Engineer: A tryptophan sits among the helices of this site on a bacterial carboxymuconolactone decarboxylase-like domain-containing protein.

The target sequence is: MTPRLNDPHKAAPAVIKAMVGVETALRDCGLEHSLLELVKLRASQINGCAFCIHMHTTDMRKNGEPEMRLYMLDAWRESSLYTPRERAALAWTEALTRLSDTHAPDADYELVKAEFTEAEQVNLTLAIGAINVWNRLQVGFRVAHPVDNARDAA

The starting minibinder is: SPETEKQRASRRRGIRLHLEFHEATSRAGYLLYDASQGGSKEEAERAVQEVKRAAQAYMDHIDED

Structure prediction before any mutation:
Amino acid sequence: MTPRLNDPHKAAPAVIKAMVGVETALRDCGLEHSLLELVKLRASQINGCAFCIHMHTTDMRKNGEPEMRLYMLDAWRESSLYTPRERAALAWTEALTRLSDTHAPDADYELVKAEFTEAEQVNLTLAIGAINVWNRLQVGFRVAHPVDNARDAA
Amino acid sequence: SPETEKQRASRRRGIRLHLEFHEATSRAGYLLYDASQGGSKEEAERAVQEVKRAAQAYMDHIDED
Repeated sequence: MTPRLNDPHKAAPAVIKAMVGVETALRDCGLEHSLLELVKLRASQINGCAFCIHMHTTDMRKNGEPEMRLYMLDAWRESSLYTPRERAALAWTEALTRLSDTHAPDADYELVKAEFTEAEQVNLTLAIGAINVWNRLQVGFRVAHPVDNARDAA
Repeated sequence: SPETEKQRASRRRGIRLHLEFHEATSRAGYLLYDASQGGSKEEAERAVQEVKRAAQAYMDHIDED
């Protein structure tokens, strides 16, 4: 795979810095971080972002997330490993990541409404949007995922 | 590839700093939640300071010529 740009983040630093600010706000927003990481990983799977899948699974494992929760995520509907709150967030992640197909259906929003406060609903929705932005940057410019021996894609 | 060794080294550093920023952010996120559940506030505070350092290093890198 050949990257389309040498360094896309360096090409437009102002907008990347704005995204760093968004990540900081989401870190501090009060949602449990394991839920945010599931959201990010699920969106990355749907969008096929190998860089983001590698990064988020690595970070989740370093912070003690059980590996089976990572492996089963693509089949979360068939798995008992996710709480009702996590399942609501995952459904919402899928709905908003495939937005042009789903149009954010009422059934998915009712799950979100049952599990999240209004502020949490906005923060969750922003987290989904932010990971989709990163997915688009990495996939759109074909940024290779890291490998252990280089910290750089080879 | 027309990429020079200097350009390749810069790209490698950028990727590393990007990953380090997100790693620090993730660790701080987990520790902030743990602190809200009775975990160490001091550990969470140190993790947040590490994010500030990692974020600055990353932002300085993307501003370099």

How is an edit to the binder judged?

Analyst: A model predicts each structure and rates its interface, so structures and outcomes are computed, not measured. Each round edits the running best, initially the starting design, and is compared with it.

Engineer: What does lysine in place of Arg12 do?

Analyst: It is predicted to be neutral and isn't kept. The arginine's salt bridge from the first helix to target Asp152 disappears, so that pairing seems dispensable.

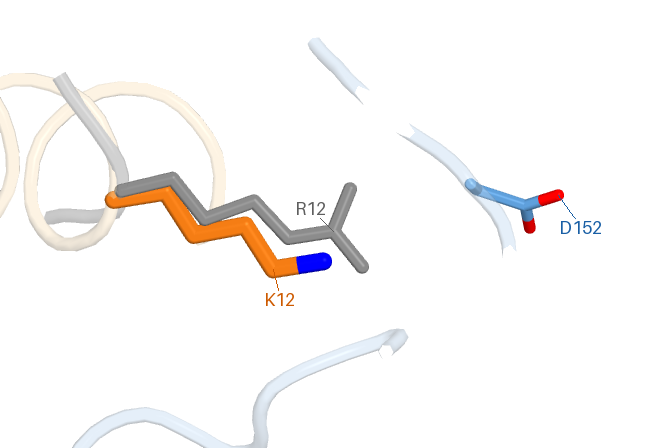
Lysine (orange) in place of Arg12 (gray), with target Asp152 (blue). These views use one predicted model apiece and draw its polar contacts as dashes; a bond that most other predictions lack is treated as absent in the text.

Engineer: And threonine in place of Arg12, with glutamine in place of Ile62?

Analyst: The pair ranks about the same and is set aside. Threonine also loses target Asp152. On the second helix, glutamine gives up target His9 but still lies against Lys10, Pro13 and Ile16.

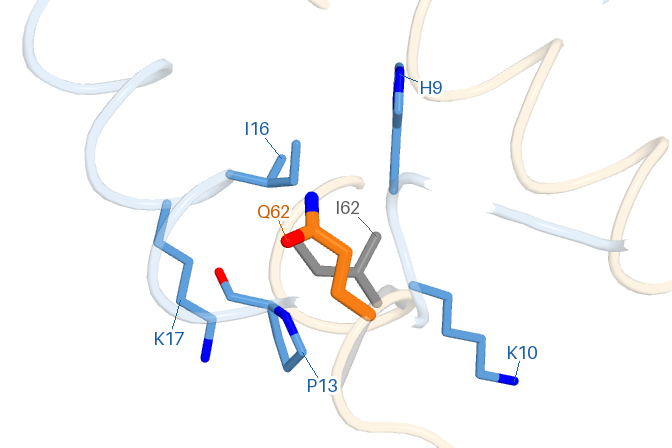
Glutamine in place of Ile62, with target His9, Lys10, Pro13 and Ile16.

Engineer: What about isoleucine in place of Phe21?

Analyst: It is predicted to be very harmful, so Phe21 stays. Its ring rests on target Val20 and Glu23, and the variant cannot be placed reliably. A shorter, branched side chain may fail to cover that surface.

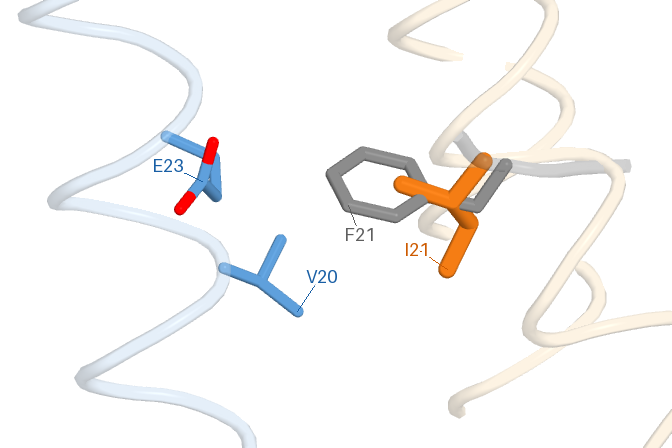
Isoleucine in place of Phe21, overlaid on the earlier pose, with target Val20 and Glu23.

Engineer: Asparagine in place of Thr25?

Analyst: That ranks far better and becomes the running best. Threonine, on the first helix, only leans against target Arg27, while asparagine also hydrogen-bonds to it. The amide probably reaches where the shorter hydroxyl cannot.

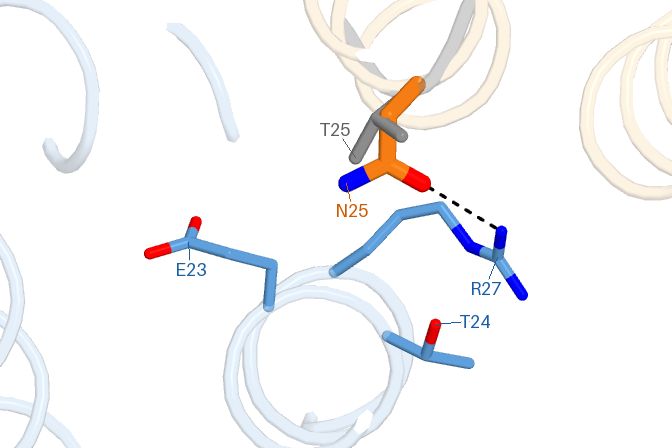
Asparagine in place of Thr25, with target Glu23, Thr24 and Arg27.

Engineer: How does leucine in place of the binder's Glu23 fare?

Analyst: It is computed to be unfavorable and is dropped. Leucine touches target Asp59 but forfeits the salt bridge to target Lys62. That bridge apparently outweighs any repulsion between glutamate and Asp59.

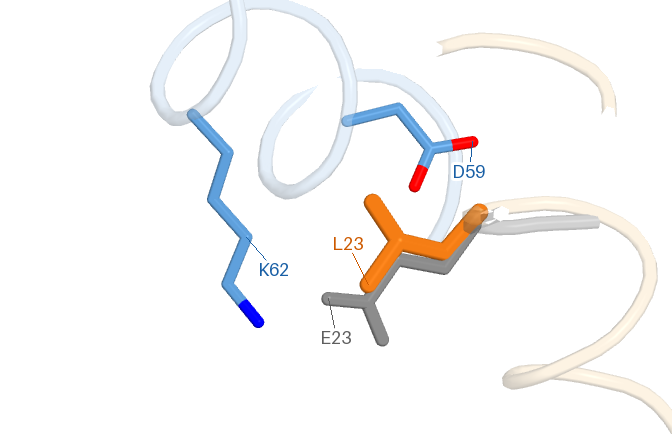
Leucine in place of binder Glu23, with target Asp59 and Lys62.

Engineer: Tryptophan in place of Glu3?

Analyst: The edit is predicted to be beneficial and carries forward. From the binder's opening loop, glutamate only grazes target Asn6, whereas tryptophan lies against Leu5 and Asn6. Binder Gln7 and Arg11 gain hydrogen bonds to that asparagine, so the broad ring may help settle the target's loop.

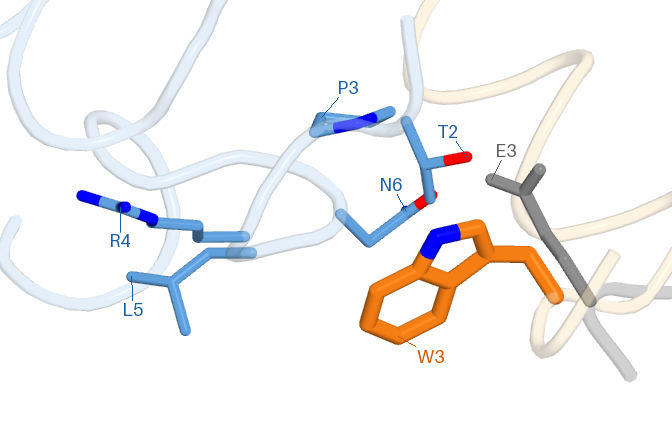
Tryptophan in place of Glu3, with target Thr2 through Asn6.

Engineer: What about tyrosine in place of binder Glu23, plus histidine in place of Tyr30?

Analyst: Together they rank worse, and neither is kept. The new tyrosine contacts target Met55, Thr58, Asp59 and Lys62 but cannot form the salt bridge. Histidine loses Tyr30's contact with target Glu37 and hydrogen bond to Glu65. Either edit could be responsible.

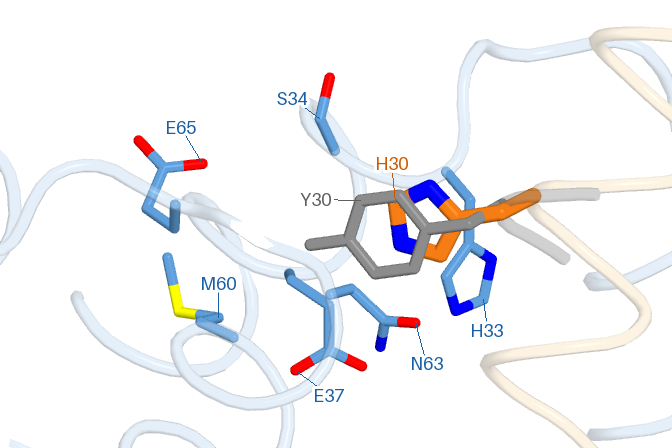
Histidine in place of Tyr30, with target His33, Ser34, Glu37, Asn63 and Glu65.

Engineer: Phenylalanine in place of His18, with glutamine in place of Tyr33?

Analyst: This pair is predicted to be helpful, and both join the running best. Phenylalanine keeps histidine's contacts with target His9 and Trp134 and adds Phe51 and Met55, a largely nonpolar patch. Glutamine still touches target Glu32, and adds hydrogen bonds to the target backbone at His33 and Ser34 and to the serine's side chain. Their contributions can't be separated.

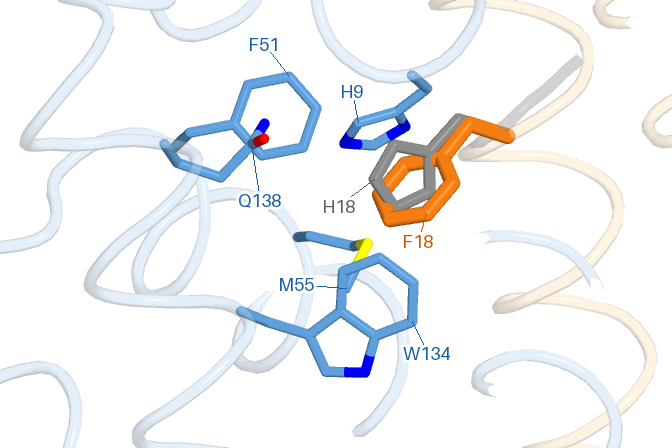
Phenylalanine in place of His18, with target His9, Phe51, Met55 and Trp134.

Engineer: And glutamine in place of Asn25, with asparagine in place of Gln33?

Analyst: The swap is predicted to be deleterious and is discarded. Gln25 still holds target Arg27 but trades a hydrogen bond to the target's Glu23 backbone for one to Thr24. Asn33 loses the bonds to target His33 and Ser34. Amide length seems to matter at one or both positions.

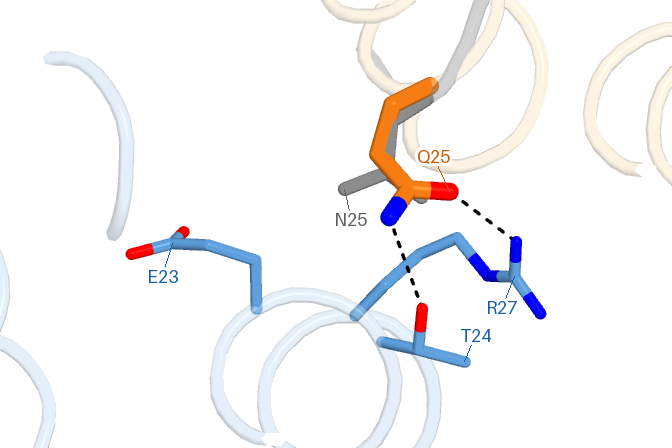
Glutamine in place of Asn25, with target Glu23, Thr24 and Arg27.

Engineer: Methionine in place of His22?

Analyst: It is predicted to be harmless, with no gain, so histidine stays. Both side chains touch target Glu23 and Met55.

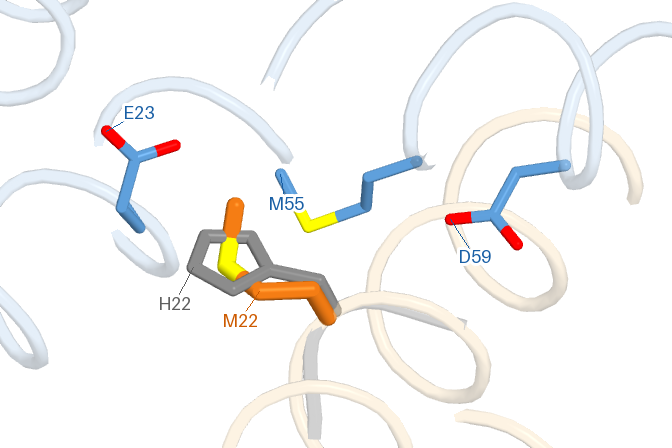
Methionine in place of His22, with target Glu23, Met55 and Asp59.

Engineer: What happens with aspartate in place of Tyr58?

Analyst: It ranks far worse and is dropped. From the second helix, tyrosine covers target Ile16 and Val20 and hydrogen-bonds to His9. The variant has no dependable modelled position, but a short, charged side chain plausibly suits that nonpolar surface poorly.

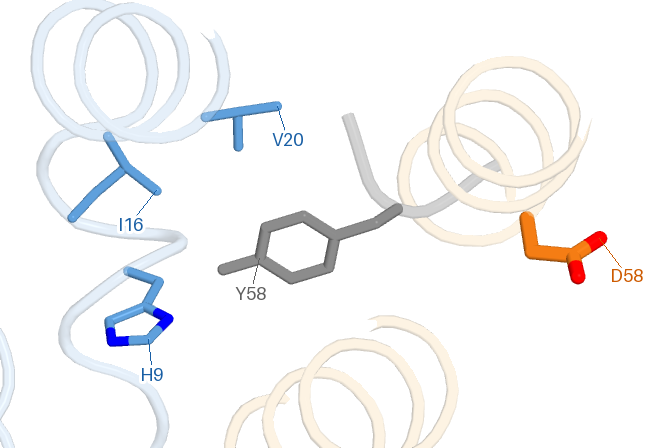
Aspartate in place of Tyr58, overlaid on the earlier pose, with target His9, Ile16 and Val20.

Engineer: Serine in place of His22?

Analyst: This is predicted to be neutral, leaving the running best unchanged. Serine keeps target Met55, loses target Glu23 and hydrogen-bonds to Asp59. The position appears to tolerate varied sizes and polarities.

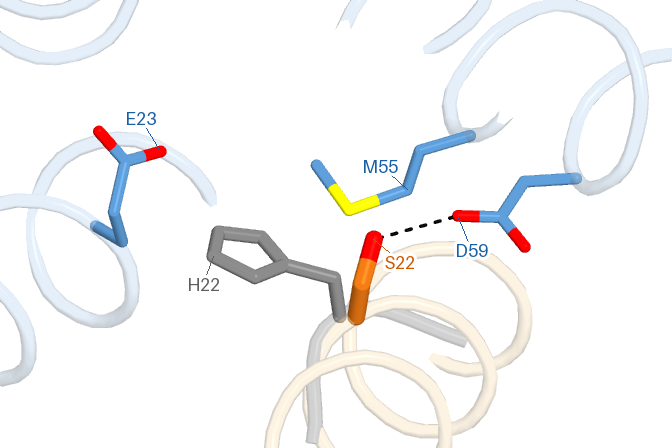
Serine in place of His22, with target Glu23, Met55 and Asp59.

Engineer: Glutamate in place of Ile15, with methionine in place of Leu32?

Analyst: They rank about level with the running best and aren't adopted. Glutamate touches target Phe51 as isoleucine does, while methionine retains target Arg27 and also reaches Asp28.

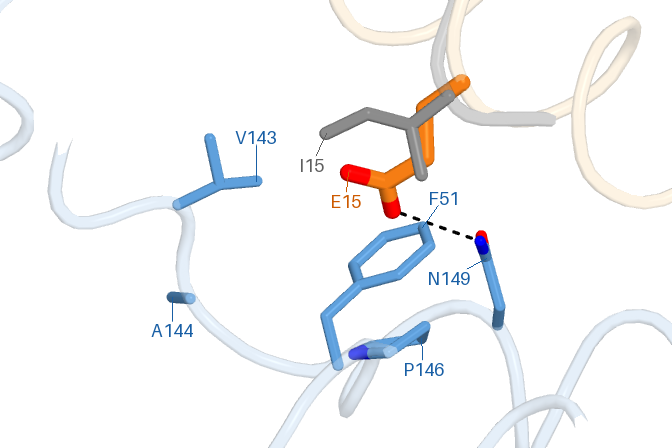
Glutamate in place of Ile15, with target Phe51, Val143 and Pro146.

Engineer: What about tryptophan in place of Ile15?

Analyst: It is computed to make little difference, so isoleucine remains. Beyond target Phe51, the ring reaches Pro8, His9, Gln138 and Val143. The contacts don't explain why that brings no gain.

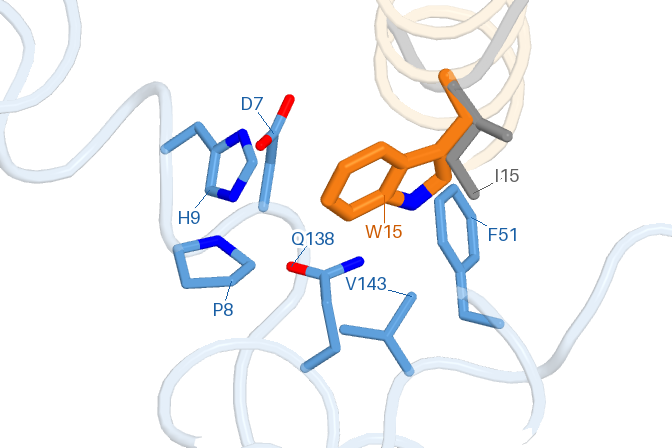
Tryptophan in place of Ile15, with target Pro8, His9, Phe51, Gln138 and Val143.

Engineer: Leucine in place of the binder's Arg27, with serine in place of Leu32?

Analyst: The combination is computed to be strongly unfavorable and is set aside. Beforehand, binder Arg27 only brushes target Asn63, and Leu32 rests on the target's Arg27. Afterward, the binder's placement is uncertain. Losing Leu32's bulk may matter, but neither edit is tried alone.

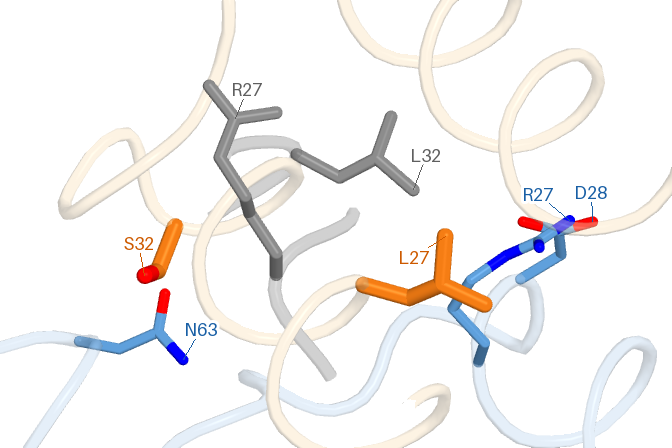
Leucine in place of binder Arg27 and serine in place of Leu32, overlaid on the earlier pose, with target Arg27, Asp28 and Asn63.

Engineer: Methionine in place of Arg11?

Analyst: That is predicted to be neutral and isn't kept. Methionine loses the hydrogen bond to target Asn6 but touches both it and Asp7, suggesting the bond isn't essential.

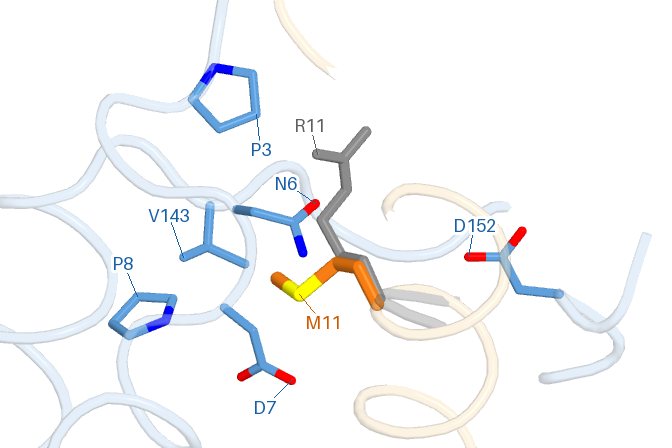
Methionine in place of Arg11, with target Pro3, Asn6 and Asp7.

Engineer: And lysine in place of Arg11?

Analyst: It ranks about the same, so arginine stays. Lysine also lies against target Asn6 and hydrogen-bonds to its backbone, apparently a fair exchange.

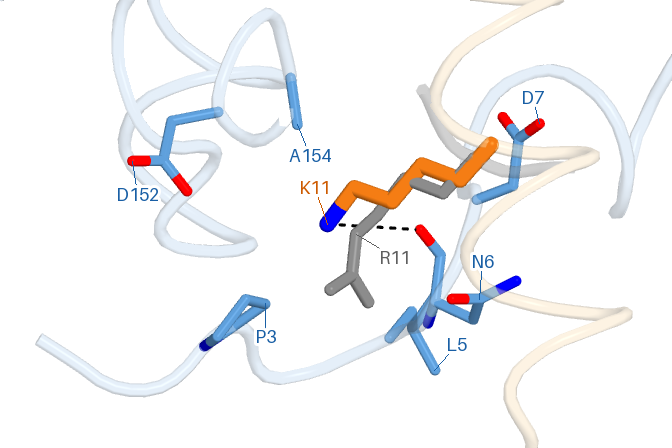
Lysine in place of Arg11, with target Leu5, Asn6 and Asp7.

Engineer: Which design ranks best overall?

Analyst: The one with Trp3, Phe18, Asn25 and Gln33, which ranks far better than the start and has a confidently predicted interface.

Its sequence is: SPWTEKQRASRRRGIRLFLEFHEANSRAGYLLQDASQGGSKEEAERAVQEVKRAAQAYMDHIDED

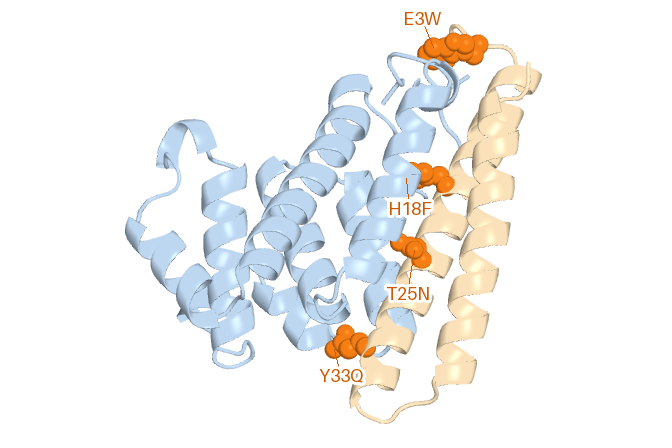
The final complex, with the target pale blue, the binder pale orange and side chains that differ from the start as orange spheres.

Engineer: So what does this target want from a binder?

Analyst: The predictions favor aromatic rings at binder positions 21 and 58, over the target helix bearing Ile16 and Val20, and tryptophan at 3, against the target's N-terminal loop. Among polar side chains, they favor asparagine at 25 for target Arg27 and glutamate at 23 for target Lys62. Phenylalanine at 18, beside target Trp134, and glutamine at 33, reaching target Ser34, are favored as a pair.

Binder positions 11, 12, 15, 22 and 62 accept the substitutions tried, and extra contact alone need not help. The predictions argue against isoleucine at 21, aspartate at 58 and removing the charge at 23. Paired edits also suggest caution, less certainly, about changing the amide lengths at 25 and 33, replacing binder Tyr30 or Arg27, or shrinking Leu32.